Client: The target is the large ribosomal subunit protein uL24 from Cupriavidus taiwanensis.

Target sequence: MNKIRKGDEVIVLTGKDKGKRGTVQAVLGDKVAVQGVNIAKKHARPNPMLGTTGGVVDKVMPLHISNVALVDANGKPSRVGIKVEDGKRVRVLKTTGAVVAA

Starting minibinder: GELAEMLAEEFVYRVYLEIFKGGSEKDVERAFERWYKVYGKDNIREFKEALERVAMMFLIIQTPKLSDDELEEFAERFLKIVDKLYKEYQ

Predicted structure:
Amino acid sequence: MNKIRKGDEVIVLTGKDKGKRGTVQAVLGDKVAVQGVNIAKKHARPNPMLGTTGGVVDKVMPLHISNVALVDANGKPSRVGIKVEDGKRVRVLKTTGAVVAA
Amino acid sequence: GELAEMLAEEFVYRVYLEIFKGGSEKDVERAFERWYKVYGKDNIREFKEALERVAMMFLIIQTPKLSDDELEEFAERFLKIVDKLYKEYQ
């Protein structure tokens, strides 16, 4: 079970975007793409196989998972633990004990 | 640069086809070989970084078309395929 998943609300812990919050758009191994975070502009050619149209586009620059944290109900960064509830593994926020939606 | 990104785009597309559309493992290997022949072992970091960016963009674009489970499967299998091919070409 991955501790950070698509759809999670996260906050950036380090770098030029420190303190920004956003929704995780994609996860690839130990990298994440966060909406509105670490975006660069580039001129791109169209690529119909990948569904891209070209022009000036946002280039998504992934962040390492160690540089983001889930946001708890109090707006604070939290580590994620795994526990078993009713025979199922669930993610919990260590700051509050709250269960993170799947 | 641009050539590295073009090779990454073809590789990601061939992996997608193998996982979801009955594409051949051989086509994936050929796409990786084209990269290796041009860039070689010493440039693999640049190619790997380009692969990760292209695969990340692919996951974002496919969100309306694939389920969350399918997106996770692609991400896991993509990384395993890259790791396997990288080791084979060492």
């Amino acid at each position: 079970m991955n501790k950070i998943r698509k759809g999670d609300e996260v906050i950036v812990l380090t770098g030029k975007d420190k303190g920004k919050r956003g929704t995780v758009q994609a996860v690839l191994g130990d990298k994440v793409a966060v909406q509105g975070v670490n975006i660069a502009k580039k001129h791109a050619r169209p690529n119909p196989m990948l569904g891209t149209t070209g022009g000036v586009v946002d280039k998504v620059m992934p962040l390492h998972i160690s540089n983001v944290a889930l946001v708890d109900a109090n707006g604070k960064p939290s580590r994620v633990g795994i526990k078993v509830e009713d025979g199922k593994r669930v993610r919990v926020l260590k700051t509050t004990g709250a269960v993170v939606a799947a | 640069g641009e050539l590295a990104e073009m090779l990454a785009e073809e590789f990601v597309y061939r992996v997608y086809l193998e996982i979801f559309k009955g594409g051949s493992e051989k086509d994936v290997e050929r796409a990786f070989e084209r990269w290796y022949k041009v860039y070689g072992k010493d440039n693999i970091r640049e190619f790997k970084e380009a692969l990760e960016r292209v695969a990340m963009m692919f996951l974002i674009i496919q969100t309306p078309k694939l389920s969350d489970d399918e997106l996770e499967e692609f991400a896991e299998r993509f990384l395993k395929i890259v790791d396997k091919l990288y080791k084979e070409y060492q």

Consultant: All structures and binding changes here are computed predictions, unconfirmed by measurement.

Client: If I introduce Met6Asp + Arg53Trp into the starting binder, does binding go down?

Consultant: No, it is predicted to hold steady. On the binder's first helix, Asp6 replaces a nonpolar contact with target Arg45 by a salt bridge. On the third, Trp53 removes a positive charge near target Lys59 and touches target Lys42 instead of Met61. These sensible-looking changes bring no net gain, so the starting design remains the parent, the best so far.

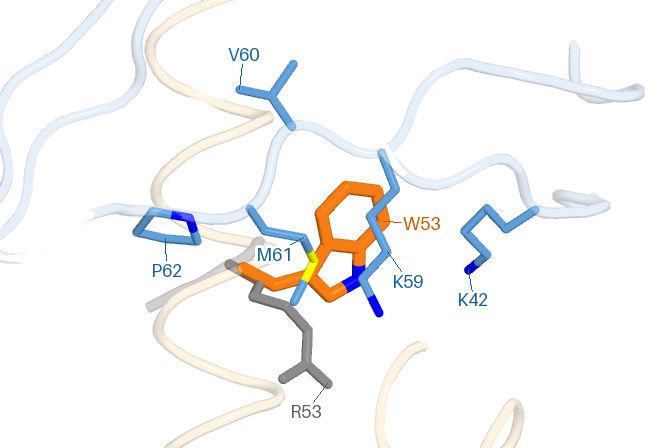
Arg53Trp near target Lys42, Lys59 and Met61, with the old side chain gray, the new one orange and target residues blue. Each close-up shows one of several predicted models, with close polar atoms joined by dashes; a bond that most other predictions lack is treated as absent in the text.

Client: Imagine a mutant differing from the parent only by Arg53Leu + Phe58Met + Thr63Asp. How does its affinity compare?

Consultant: Predicted affinity is lower. Leu53 lies against target Met61 and Pro62, and Met58 keeps the contact with target Leu50. However, Asp63 lets go of target Lys6, and binder Glu52 loses its salt bridge to target Lys31. No single replacement can be blamed.

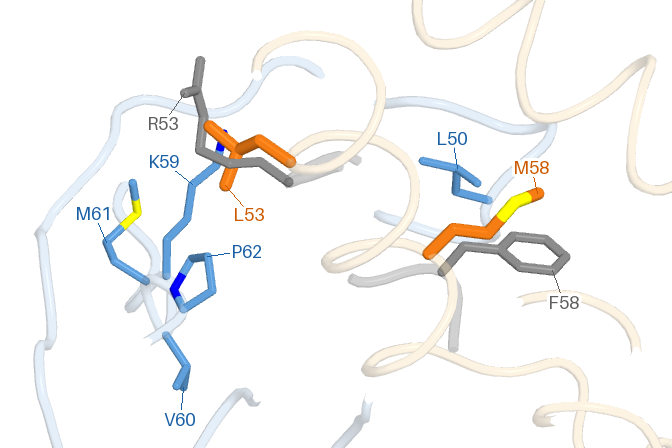
Arg53Leu and Phe58Met with target Leu50, Met61 and Pro62.

Client: What does Glu2Gln do to affinity?

Consultant: It leaves predicted affinity alone. Glu2 only grazes target Arg45, and Gln2 has no lasting partner. Binder Met6 also slips off that arginine, so this edge seems forgiving.

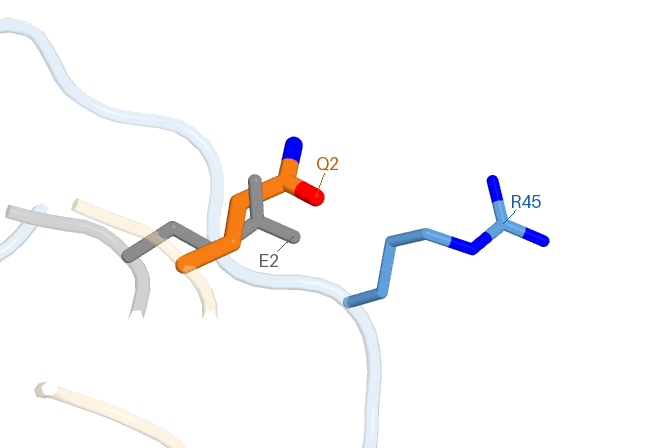
Glu2Gln beside target Arg45.

Client: Does binding drop with Glu5Leu + Met56Leu?

Consultant: No, modelled binding is about the same. Leu5 gives up the salt bridge to target Lys42. Met56 rests on a largely nonpolar patch of the target: Ala26, Leu28, Lys31, Val32, Ala33 and Pro62. Leu56 covers part of it and adds Val27, which apparently suffices.

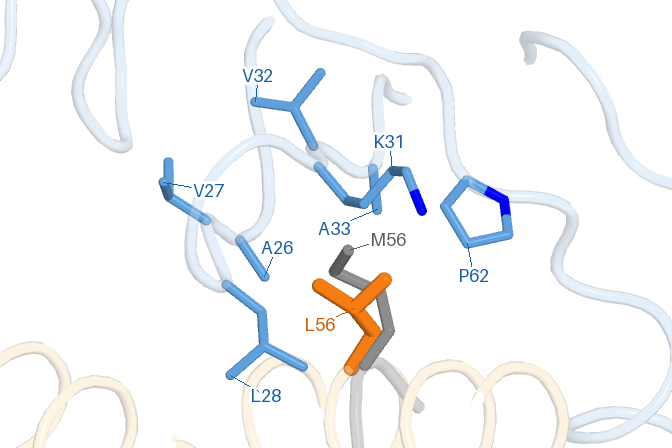
Met56Leu among target Ala26, Val27, Leu28 and Pro62.

Client: How does a mutant with only Leu79Ala compare?

Consultant: Its expected affinity is lower. Leu79, on the binder's fourth helix, meets target Leu28, which alanine is too short to reach. Binder Phe78 gains contact there, but evidently cannot make up for the lost hydrophobic cover.

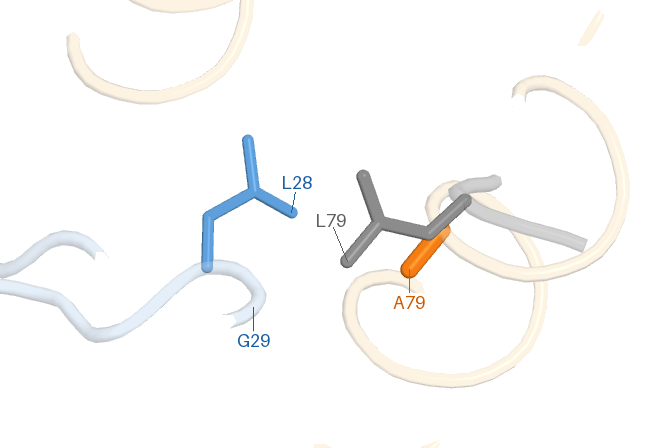
Leu79Ala beside target Leu28 and Gly29.

Client: What is the effect of Glu5Gln?

Consultant: Predicted affinity barely moves. The salt bridge to target Lys42 fades to a glancing contact. As with leucine here, the charge looks dispensable, perhaps because water competes for exposed ion pairs.

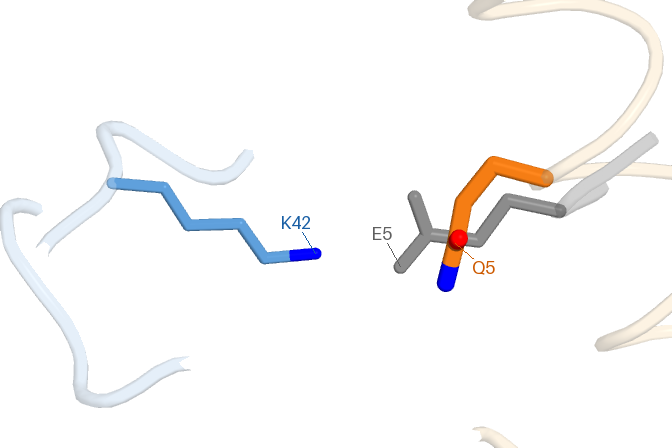
Glu5Gln beside target Lys42.

Client: If I introduce Glu9Gln + Phe78Tyr, does binding fall?

Consultant: No, it is computed to stay level. Gln9 loses the salt bridge to target Arg45 but retains the hydrogen bond to Asn47 and the contact with Leu50 in the same loop. Tyr78, like phenylalanine, just brushes target Leu28.

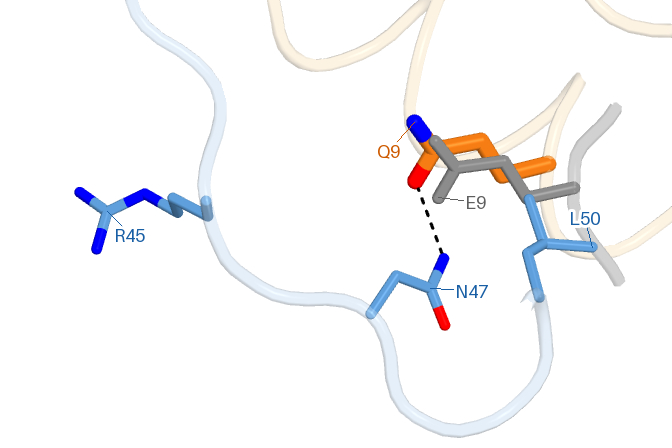
Glu9Gln with target Arg45, Asn47 and Leu50.

Client: Imagine Arg53His + Leu71Val + Glu72Arg. How does that compare?

Consultant: Affinity is predicted to be lower. His53 still touches target Lys59 and Met61, without arginine's charge repulsion. But the shorter Val71 misses target Lys6, and Arg72 forfeits the salt bridge to target Arg5. Losing hold of that basic loop plausibly explains the decline.

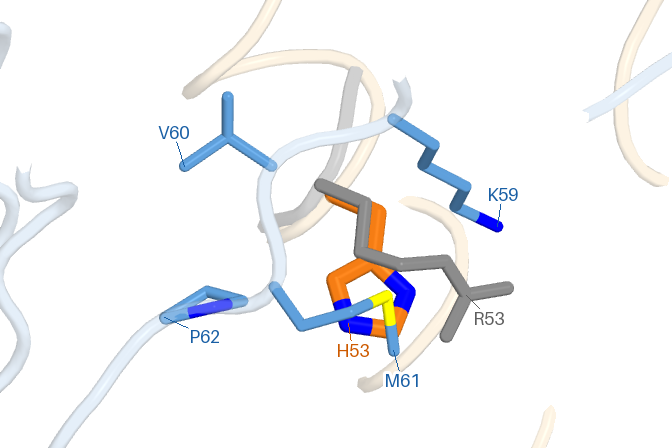
Arg53His near target Lys59 and Met61.

Client: What does Ile60Phe + Thr63Val do?

Consultant: It reduces modelled affinity. Phe60 keeps target Gln25 and Val60 as partners, and Val63 keeps target Lys6, while binder Leu59 leaves target Ala26. The ring may be too bulky, but such similar contacts explain little.

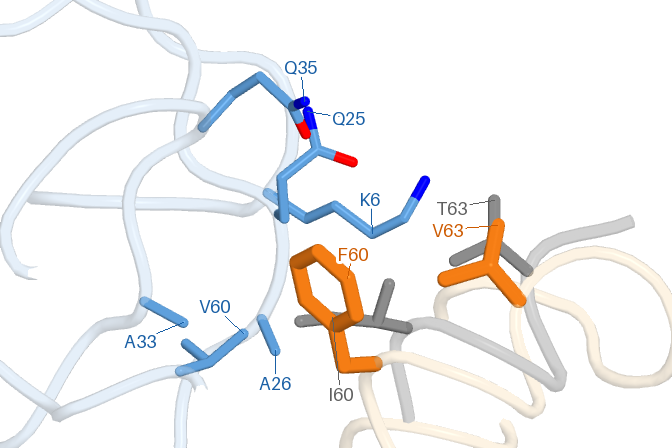
Ile60Phe and Thr63Val with target Lys6, Gln25, Ala26 and Val60.

Client: Does binding go down with Glu52Trp + Ala55Gln?

Consultant: Yes, predicted binding drops sharply, and the binder can no longer be placed reliably. In the parent, Glu52 lies against target Leu28 and pairs with Lys31, while Ala55 skims that leucine. Enlarging both may crowd the site, though without a trustworthy structure that is conjecture.

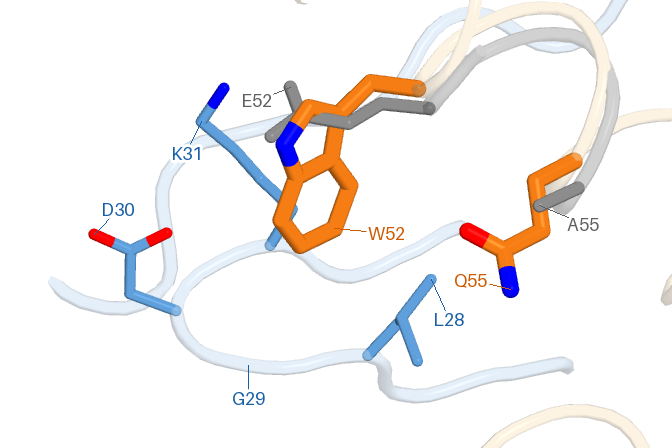
Arrangement of Glu52Trp and Ala55Gln near target Leu28 and Lys31.

Client: How does a mutant carrying Arg53Glu + Met57Asn compare?

Consultant: Its predicted affinity is higher, and it becomes the parent. Glu53 trades repulsion from target Lys59 for a salt bridge to target Lys42. Where Met57 simply touched target Val60, Asn57 hydrogen-bonds to its backbone, potentially satisfying an exposed polar group on that strand. This mutant alone cannot divide the credit.

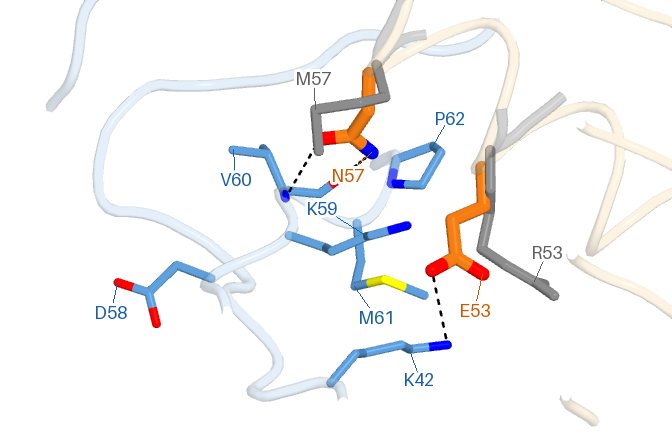
Arg53Glu and Met57Asn with target Lys42, Lys59 and Val60.

Client: What does Ala50Tyr + Leu59Met + Ile61Arg do to that parent?

Consultant: It raises predicted affinity, so all three are carried forward. Binder position 50 has no stable target contact before or after. Met59 keeps target Ala26 but releases Leu28, and Arg61, like isoleucine, hardly reaches target Leu50. Binder Phe78 settles against target Leu28, while binder Glu9 loses its bridge to target Arg45. These shifts offer no clear explanation.

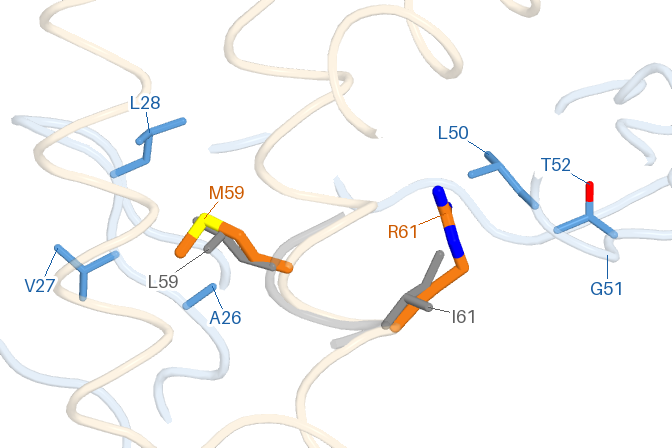
Leu59Met and Ile61Arg with target Ala26, Leu28, Leu50 and Thr52.

Client: If I introduce Glu52Pro + Asn57Gln + Asp68Asn, does binding decline?

Consultant: No, it is expected to hold, and the parent stays. Pro52 loses the bridge to target Lys31 and most contact with Leu28. Gln57 preserves the hydrogen bond to target Val60. Asn68 swaps a salt bridge with target Lys6 for a hydrogen bond to its backbone. Glutamate at 52 thus looks nonessential, at least in this combination.

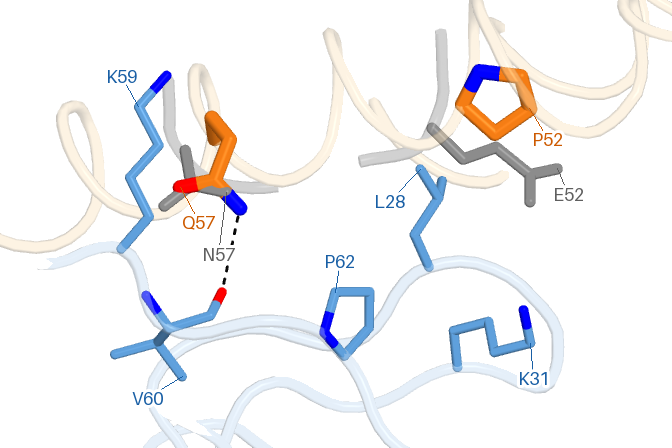
Asn57Gln and Glu52Pro with target Leu28, Lys31 and Val60.

Client: Imagine only Met56Phe. How does affinity compare?

Consultant: The prediction is lower affinity. Phe56 touches all of methionine's partners plus target Val27, yet binder Asn57 loses its close fit against target Val60. The rigid ring may push the helix out of position, so touching more need not mean fitting better.

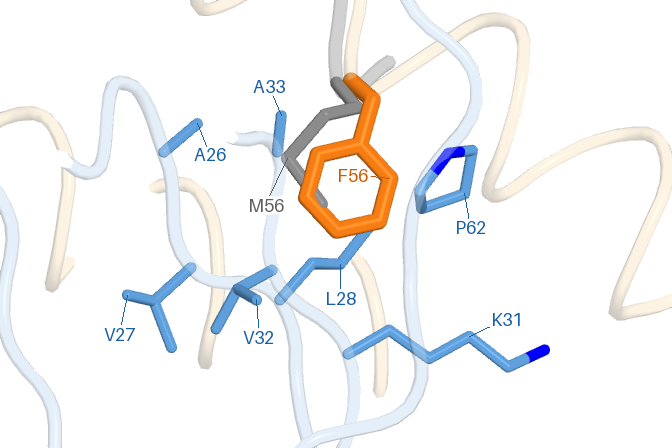
Met56Phe among target Ala26, Val27, Leu28 and Pro62.

Client: What does Glu2Lys + Asp68Glu + Leu79Ala do?

Consultant: It greatly reduces predicted affinity. Lys2 leaves the like-charged target Arg45, Glu68 fails to keep the bridge to target Lys6, and Ala79 again abandons target Leu28. Binder Glu52 also loses target Lys31 and sits near the acidic Asp30. Leu79Ala is unfavorable alone, and the others may compound it.

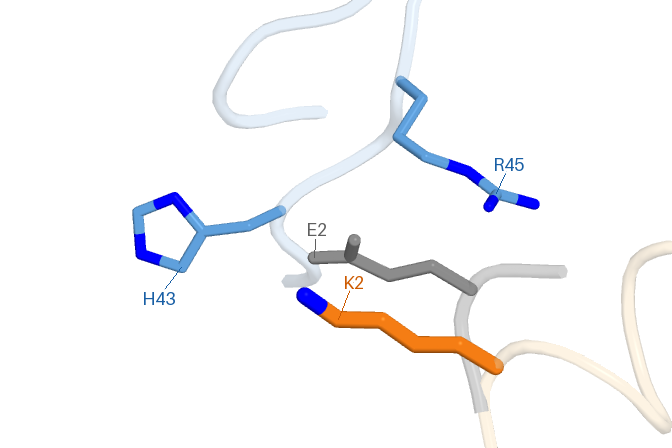
Glu2Lys near target His43 and Arg45.

Client: Does binding go down with Glu53Leu + Ile60Val?

Consultant: No, modelled binding holds steady. In this parent, Glu53 bridges to target Lys59; Leu53 loses that bond but still touches target Lys59, Met61 and Pro62. The binder's new Val60 retains isoleucine's contacts with target Gln25 and Val60. An acid at 53 therefore seems optional, and the parent is kept.

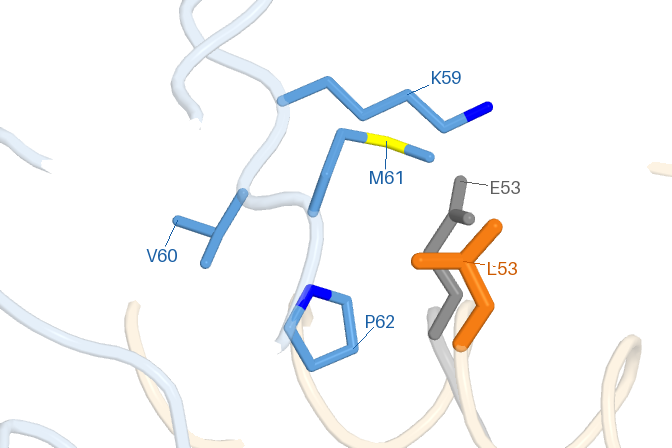
Glu53Leu with target Lys59, Met61 and Pro62.

Client: How does a mutant with only Met56Ile compare?

Consultant: Predicted affinity is higher, making this the new parent. Ile56 drops target Lys31 but holds Ala26, Leu28, Val32, Ala33 and Pro62. With leucine tolerated in an earlier mutant and phenylalanine unfavorable, I infer that this patch suits a compact aliphatic shape. Isoleucine also has less flexibility to lose than methionine.

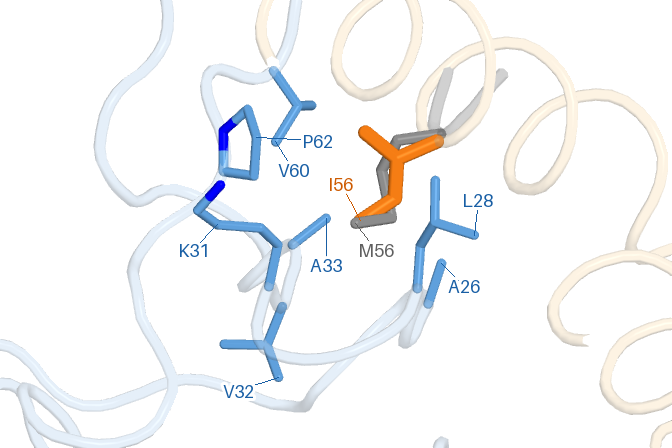
Met56Ile among target Ala26, Leu28, Val32, Ala33 and Pro62.

Client: What is the effect of Glu10Asp + Ala75Glu?

Consultant: It reduces expected affinity. Asp10 still touches target Met49. Glu75 keeps alanine's contact with target Leu28 and adds a hydrogen bond to the backbone of target Gly29, but binder Glu72 loses its bridge to target Arg5. Placing a charge beside the leucine may cost more than the new bond returns.

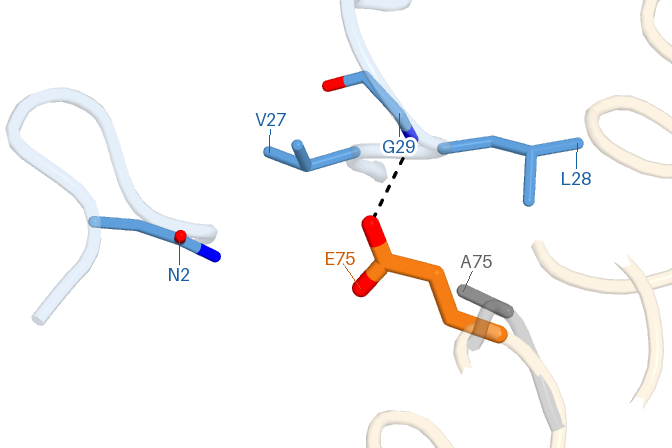
Ala75Glu beside target Leu28 and Gly29.

Client: If I introduce Asn57Met, does binding go down?

Consultant: Yes, it is predicted to drop. Methionine still touches target Lys59 and Val60 but cannot make the backbone hydrogen bond, and binder Glu5 and Glu9 lose salt bridges too. This reversal isolates position 57 and suggests that Asn57 contributes to the earlier gain alongside Glu53.

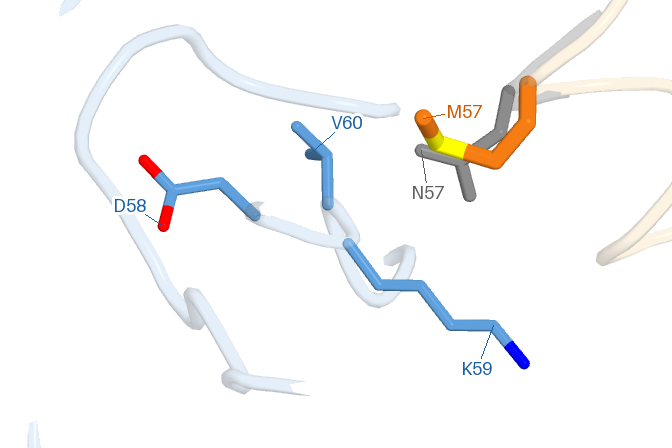
Asn57Met beside target Lys59 and Val60.

Client: Which design is best overall?

Consultant: The one carrying Ala50Tyr + Arg53Glu + Met56Ile + Met57Asn + Leu59Met + Ile61Arg. It is predicted to bind far better than the start, with a confidently modelled interface.

Final sequence: GELAEMLAEEFVYRVYLEIFKGGSEKDVERAFERWYKVYGKDNIREFKEYLEEVAINFMIRQTPKLSDDELEEFAERFLKIVDKLYKEYQ

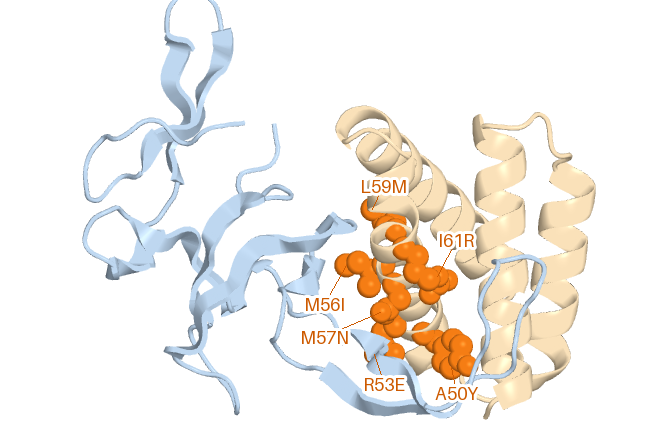
The final complex, with the target pale blue, the binder pale orange and side chains that differ from the start as orange spheres.

Client: What does this target want from a binder?

Consultant: The predictions favor hydrophobic cover over the target's strands around Ala26, Leu28 and Ala33. On the binder, that means isoleucine at 56, leucine at 79 and a modest aliphatic residue at 60. Position 57 favors an amide that can hydrogen-bond to the backbone of target Val60.

Binder Asp68, Leu71 and Glu72 hold the target's Arg5 and Lys6, and seem worth keeping, although Asn68 is tolerated in combination. Position 53 accepts glutamate or leucine. The first helix's acids complement nearby basic target residues, but each one replaced with glutamine appears dispensable. Tyr50, Met59 and Arg61 help only as a group, as far as these predictions show.

They argue against phenylalanine at binder position 56, alanine at 79 and methionine at 57. More tentatively, since these come from combined replacements, avoid bulk at 52, 55 and 60, an acid at 75, and positive charges at 2 and 72 facing the target's arginines.